The target is an SDR family oxidoreductase from Bacteroidota.

Target sequence: MTPPPAIAISGGSRGIGRAIAEVFGQQGYTVFVAARTPAQLQALAAGWPATCPTSRLVTFCADLATEAGCLAWAAHIDSQVSSLQVLVHNLGQFAPGDLLTGPPPQLAHFFATNVFSAHYLTQALLGRLREARPGHLVTIGSVATTDWPAPLHAYALSKYALEAWHRGVRKELAGTAVKTTLVRPGATLTSSWDGIAVDPATLLTPERVAQVVAQVVAATEDFEEITVRPLVAGSDKH

Starting binder: GDDDDIGIVIKIKYSGIETDEDEAKVKAFLEAKEKKNENANITMTKHEPKRLYDIVLIFQSQDAAMDTREALFEHLGSLRQ

Predicted complex (target, then binder):
């Protein structure tokens, strides 16, 4: 009897990460999610039997802004499975902050969550990804790395570094049993927008982004990069 | 489906089209999909000197875009067996 496929999603308790968790849970994947506190995991866990009745949800309390938290979560995953089919780097701080004006951005924290977590988790789980034959590393980037919208410049900088990290990893994994795909969402309706003036009708749903991820993973091809964003009149030329 | 959905842009960067014959097949596939979907715009741009392609789907209907992207992924997979 073949065990179900496994997916691990950083930042998987809310927003795009939660939508990804639920889509793969509905496909019967064993789903690994970490968050800082039990309360952050509880809503996902409480709804899981109804939403994803054929899936095992494995939750873990860890602060993925730290190396120790990342390594503890990776060790937990490693203890539960012999292979990991999908690793999704979705963890990220999304907050207003430009580089030179307004409240000073906390760049170290943006990098700890948006960049270094991906690095620590990938190094620790690479063996499990290779055992999947193929494993698939999916990095959730952002169109902010192209658009650089104010007041999101500090966020955009951290995502730019994450996307550069991903492209380096893709070169190192080329020709191996591990596929890599960068998914770059545009503005997506999540709780990260709470308290920010934005018209929700101009945002994608997290479920649309999750559908893109699920279809990328299901495809036989190794897609390099997918951008998915709302259509804005007269603005998109490629 | 929700009739209030905004339009969507999906851009796919892909390097698995290995021959001019396969490129022509993909182009024909995309042209057929564009004709089938009212107000859709589909482009494919080749980046020299490599066979690296940007395929851009611009749709007024998100459901139609997602269906087209799924069909495209199946089509691209069929080129490799």
């Amino acid at each position: 009897m073949t065990p179900p496929p496994a997916i691990a999603i950083s930042g998987g308790s809310r927003g795009i990460g939660r939508a990804i968790a639920e889509v793969f849970g509905q496909q019967g994947y064993t789903v690994f999610v970490a968050a800082r506190t039990p309360a952050q995991l509880q809503a996902l866990a409480a709804g899981w039997p109804a939403t994803c009745p054929t899936s095992r949800l494995v939750t873990f309390c860890a602060d993925l802004a730290t190396e120790a938290g990342c390594l503890a979560w990776a060790a937990h995953i490693d203890s539960q499975v012999s292979s990991l089919q999908v690793l999704v780097h979705n963890l990220g701080q999304f907050a207003p902050g430009d580089l030179l004006t307004g409240p000073p951005p906390q760049l170290a924290h943006f990098f700890a969550t948006n960049v270094f977590s991906a690095h620590y988790l990938t190094q620790a789980l690479l063996g499990r990804l290779r055992e999947a034959r193929p494993g698939h590393l999916v990095t959730i980037g952002s169109v902010a790395t192209t658009d650089w919208p104010a007041p999101l410049h500090a966020y955009a900088l951290s995502k730019y570094a994450l996307e550069a990290w991903h492209r380096g990893v893709r070169k190192e994994l080329a020709g191996t049993a591990v596929k890599t795909t960068l998914v770059r969402p545009g503005a997506t309706l999540t709780s990260s927008w709470d308290g920010i003036a934005v018209d929700p009708a101009t945002l994608l749903t997290p479920e649309r982004v999750a559908q893109v991820v699920a279809q990328v993973v299901a495809a036989t091809e190794d897609f390099e990069e997918i951008t998915v964003r709302p259509l804005v009149a007269g603005s998109d030329k490629h | 489906g929700d009739d209030d959905d905004i339009g969507i842009v999906i851009k796919i960067k892909y390097s698995g089209i290995e021959t001019d014959e396969d490129e022509a097949k993909v182009k024909a596939f995309l042209e057929a999909k564009e004709k089938k979907n009212e107000n859709a715009n589909i482009t494919m741009t080749k980046h020299e000197p490599k066979r690296l392609y940007d395929i851009v789907l611009i749709f007024q209907s998100q459901d139609a875009a997602m269906d087209t992207r799924e069909a495209l992924f199946e089509h691209l997979g069929s080129l490799r067996q």

Every structure and outcome here is a computer model's view of the interface, and none was measured in a lab.

The first variant made two substitutions in the binder, I6D and M66V. I6, in a loop, had rested against the target's T202, L203 and P230, while M66, in helix 2, touched Q211 and V212. (Residues numbered above 200 always belong to the target.) With this pair, predicted binding came out far weaker than for the starting design, which remained the reference. The model found no convincing placement for the variant. A charge on that largely nonpolar patch was a plausible cause, though M66V could have contributed.

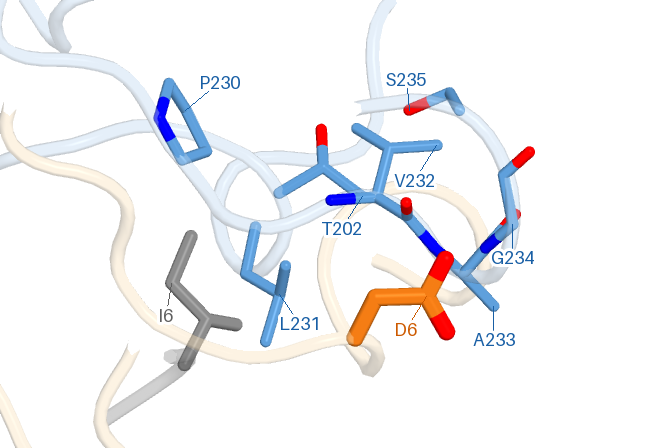
I6D near the target's T202, P230 and L231, laid onto the earlier design's pose, with the old side chain gray, the new one orange and target residues blue. Dashes in these pictures mark polar contacts in a single prediction; the text counts only contacts that most of the models share.

Next came Y14F and Q60G. Y14, on strand 1, had hydrogen-bonded to E221 and leaned on both it and F223, while the loop residue Q60 only grazed L231. The variant was predicted to be about as good a binder as the reference, and was not kept. F14 lost the hydrogen bond but preserved the packing, and G60 made no lasting contact. The ring probably mattered more than its hydroxyl.

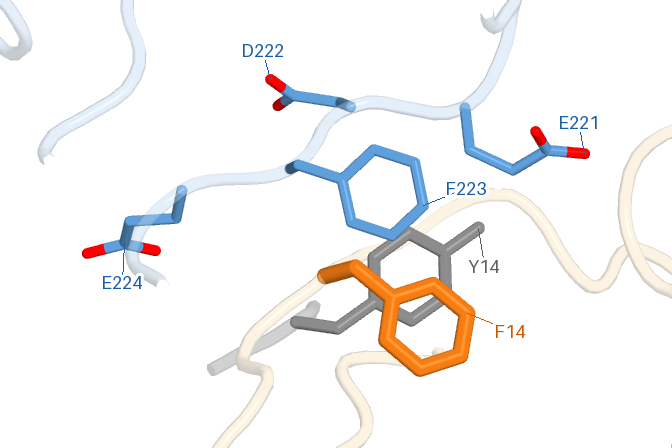
Y14F with the target's E221 and F223.

V9M was paired with M66S. V9, on strand 1, had made a backbone hydrogen bond to R229 and touched L231 and D236, and M66 lay against Q211 and V212. In the model, the pair seemed binding-neutral, so the reference stood. M9 kept the backbone bond and shifted its packing to R229, while S66 merely brushed Q215. Methionine at 66 therefore looked dispensable, unless M9 was compensating.

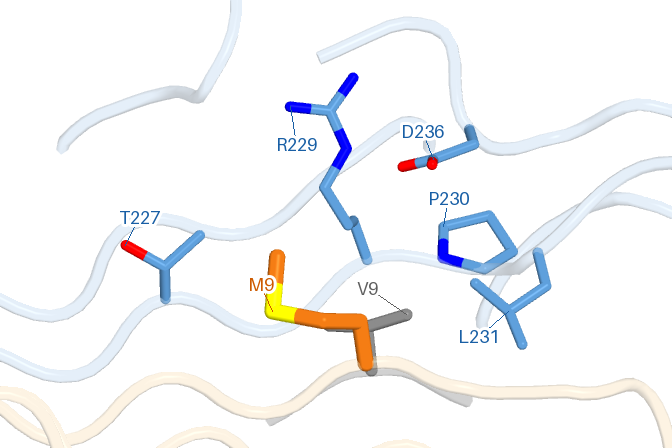
V9M with the target's R229, L231 and D236.

I6K, on its own, replaced the isoleucine nestled against T202, L203 and P230. This mutant was expected to bind far less avidly than the reference, and was dropped. K6 left all three partners and touched only A201. Both charges had now fared badly here, suggesting that the patch needed a hydrophobic side chain.

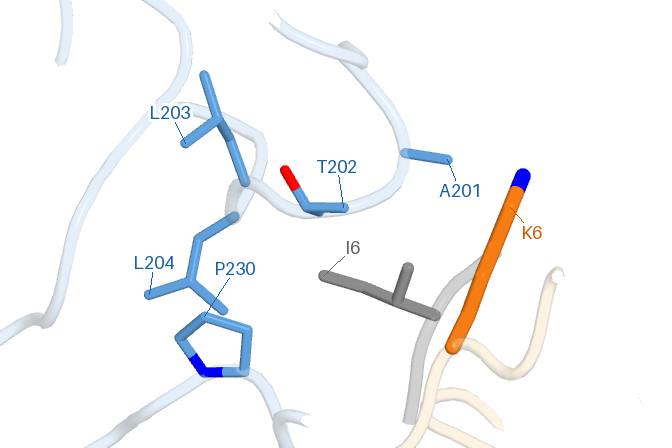
I6K with the target's A201, T202, L203 and P230.

The following variant combined K11E and G77A. K11, on strand 1, had bonded to T227 through its backbone, and G77, in helix 2, barely reached T220 and E221. The prediction placed it above the reference, and both substitutions were carried forward. E11 kept the backbone bond, packed against T227 and formed a salt bridge with R229. Nearby, K13 gained a salt bridge to E225 and S15 a hydrogen bond to E224. Putting a negative charge in place of a positive one beside R229 was the likeliest explanation. However, A77, though still scarcely in contact, may have steadied its helix.

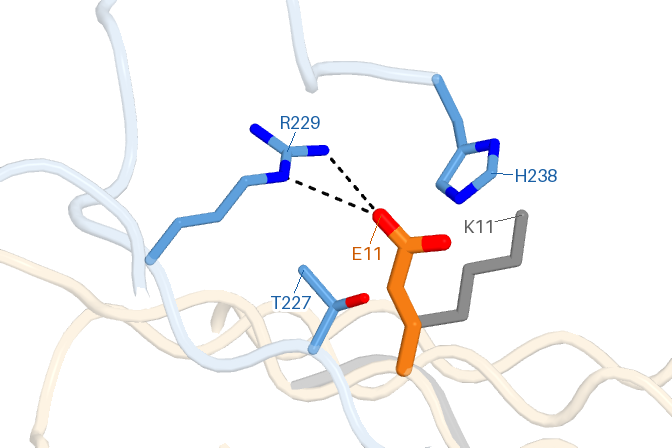
K11E with the target's T227 and R229.

I12N altered a strand 1 residue that had packed against F223 and I226. With I12N, computed binding came out far weaker than for the reference, and the substitution was discarded. No reliable bound pose emerged. An amide between two greasy side chains would probably give up its hydrogen bonds to water with little in return.

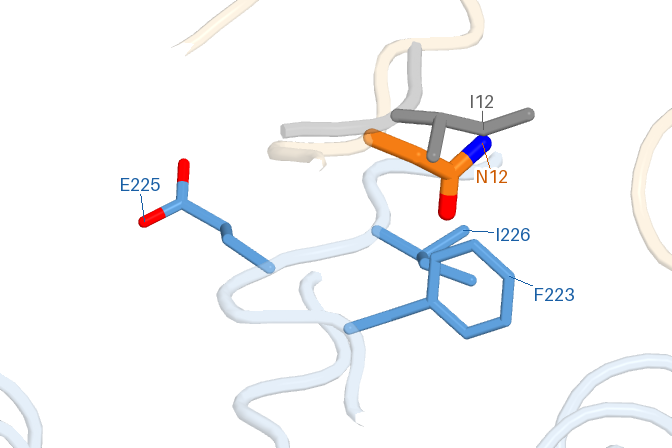
I12N with the target's F223 and I226, laid onto the earlier design's pose.

D63N and R69E both fell in helix 2, where D63 had formed a salt bridge with R208, and R69 had touched and hydrogen-bonded to Q215. The variant was modelled as about as good a binder as the reference, which stayed in place. N63 made no steady contact, but E69 formed its own salt bridge to R208 while still touching Q215. One acid may simply have taken over the other's job.

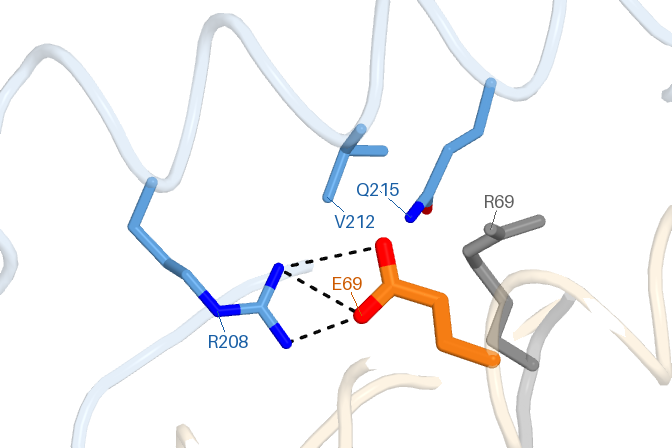
R69E with the target's R208, V212 and Q215.

L52P changed a strand 3 residue that had only skimmed E224. It seemed to hurt predicted binding and was left behind. P52 was just as peripheral, but S15 lost its hydrogen bonds to E224, while K13 began to pack there. Proline lacks a backbone NH and fits poorly in strands, so it may have distorted the sheet that positioned S15.

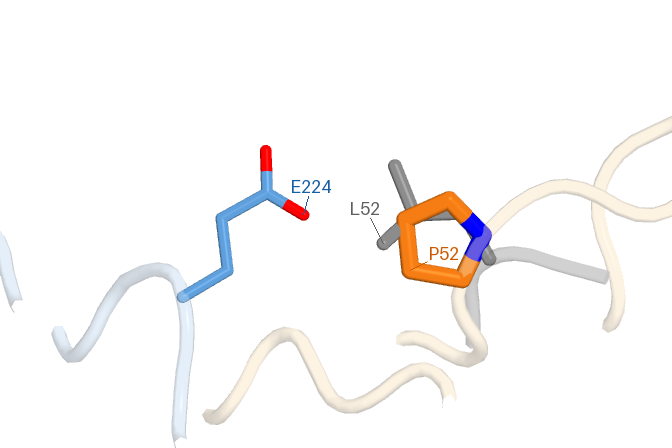
L52P with the target's E224.

V9D came together with S15R. In the reference, V9 bonded to the R229 backbone and packed against R229, L231 and D236, while the loop residue S15 hydrogen-bonded to E224. This mutant was expected to bind less avidly, and the reference held. D9 retained only the backbone bond, and R15 traded the serine's hydrogen bonds for a salt bridge to E224. Lost packing at 9, an acid close to D236 or the trade at 15 could each have been responsible.

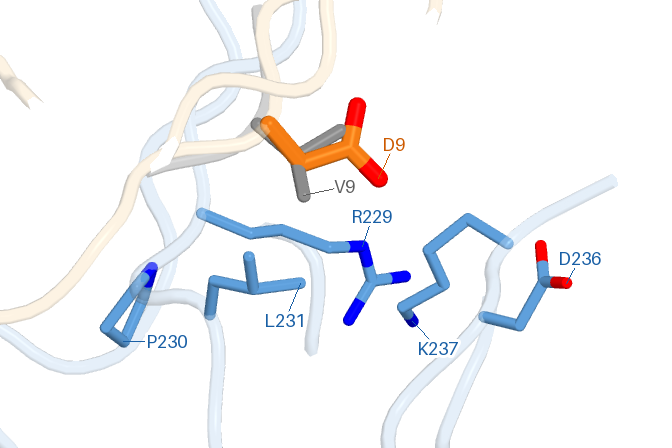
V9D with the target's R229, L231 and D236.

I8P replaced a strand 1 isoleucine that had sat against L204 and V228. The prediction placed it far below the reference, so I8 stayed. The model could not dock the variant with any confidence. Proline probably both shrank the hydrophobic contact and bent the stretch of backbone that paired with the target's strand.

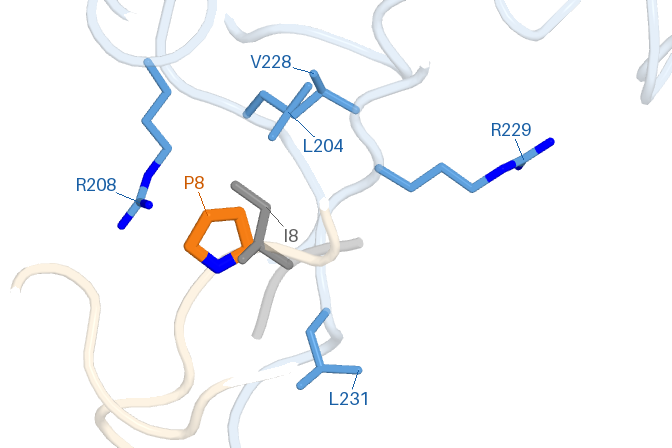
I8P with the target's L204, V228 and R229.

A77I enlarged the helix 2 alanine that lay just within reach of T220 and E221. With A77I, modelled binding came out weaker than for the reference, and alanine was retained. I77 did pack against A219 and E221, but the hydrogen bonds from S15 to E224 disappeared. The extra bulk may have nudged this end of the binder out of position.

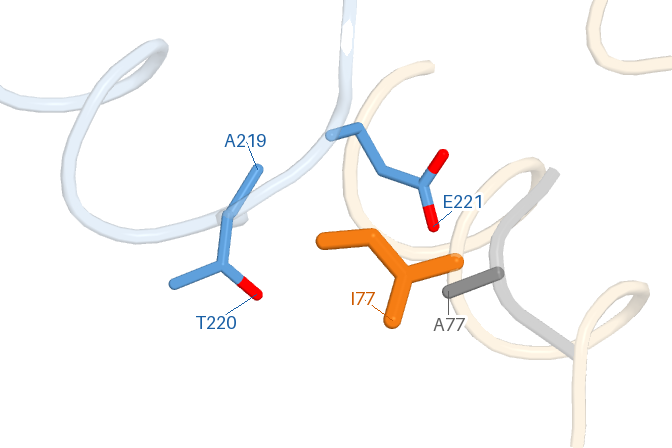
A77I with the target's A219, T220 and E221.

G7V was tried alongside L52F. G7, in the loop before strand 1, had made a backbone hydrogen bond to L231, and L52 hardly met E224. The variant was predicted to be a far worse binder than the reference, and was set aside. V7 kept the bond and added packing on L231, and F52 stayed marginal. However, I6 lost L203, and I8 lost L204 and V228. The loop may have needed glycine's flexibility, or the phenylalanine may have disturbed the binder's fold.

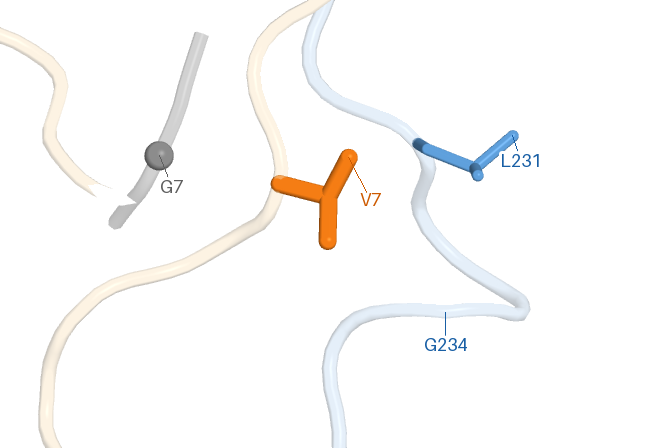
G7V with the target's L231 and G234.

M66Y put an aromatic ring in helix 2, where methionine had touched Q211 and V212. It seemed binding-neutral in the model and was not adopted. Y66 packed against R208 instead, R69 reached V212, I10 met V228, and the A77 backbone bonded to E221. These gains perhaps offset losses at I6 and I8. Those were the same losses seen with G7V and L52F, so they could not by themselves explain that variant's steep drop.

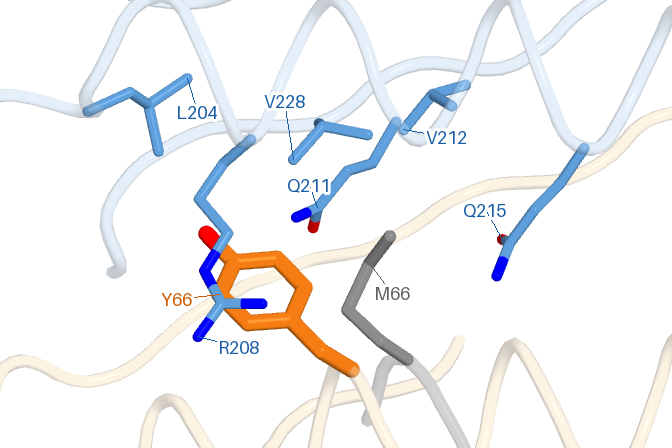
M66Y with the target's R208, Q211 and V212.

E11Y was then combined with A77I. E11 had held T227 through backbone and side chain and formed the salt bridge to R229, while A77 sat at the fringe of T220 and E221. This mutant was expected to bind far less avidly than the reference, and was not kept. It had no credible bound pose. A77I alone had cost less, so the tyrosine probably added to the damage. The missing salt bridge seemed an incomplete explanation, since the starting design had docked with lysine there.

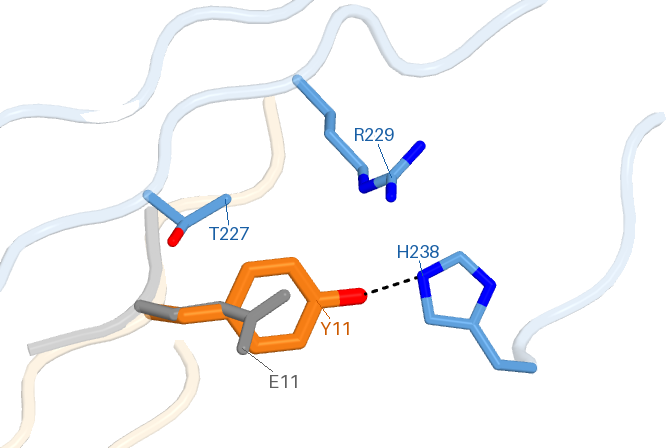
E11Y with the target's T227 and R229.

R69Q replaced the helix 2 arginine that had leaned on Q215 and hydrogen-bonded to it. The prediction placed this variant above the reference, and it was kept. Q69 preserved the hydrogen bond, M66 gained packing and a backbone hydrogen bond with Q215, and D2 formed a salt bridge with R208. A shorter, neutral side chain may have let the helix settle closer while removing a positive charge near R208.

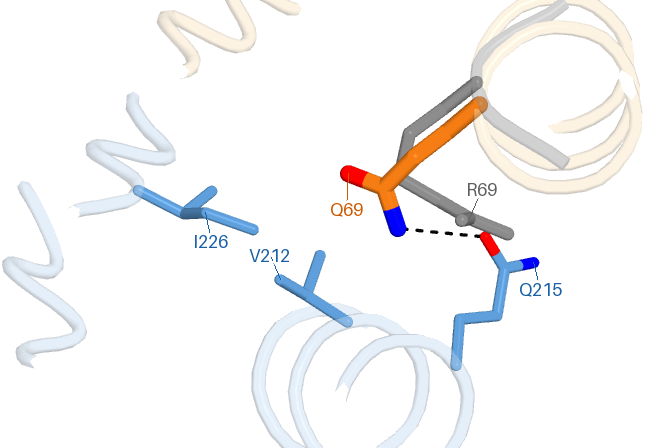
R69Q with the target's V212, Q215 and I226.

That variant was the best overall. It carried K11E, R69Q and G77A, had a confidently modelled interface, and was predicted to bind far better than the starting design.

Final binder: GDDDDIGIVIEIKYSGIETDEDEAKVKAFLEAKEKKNENANITMTKHEPKRLYDIVLIFQSQDAAMDTQEALFEHLASLRQ

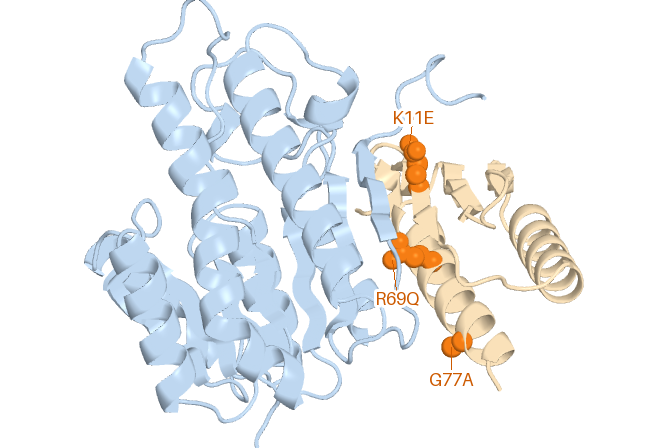
The whole final complex, with the target pale blue, the binder pale orange and the side chains that differ from the start shown as orange spheres.

For this target, the predictions favored a binder that paired its backbone with the target's E224 to L231 stretch through positions 7, 9, 11 and 13. Hydrophobic side chains anchored that pairing: I6 on T202, L203 and P230, I8 on L204 and V228, and I12 on F223 and I226. Position 9 appeared to suit a nonpolar residue and position 14 an aromatic ring. The best designs also had an acid at 11 facing R229, with K13 on E225 and S15 on E224.

Along helix 2, the predictions favored glutamine at 69 for Q215 and a small residue at 77, while position 66 was forgiving. An acid near R208, F73 and L76 on F223, and R80 on E221 completed the interface, though none was tested in isolation. The changes to avoid were charge at 6, a polar residue at 12, proline at 8 or 52 and bulk at 77. Aspartate at 9, arginine at 15, valine at 7, phenylalanine at 52 and tyrosine at 11 were also suspect, but each was seen only in combination.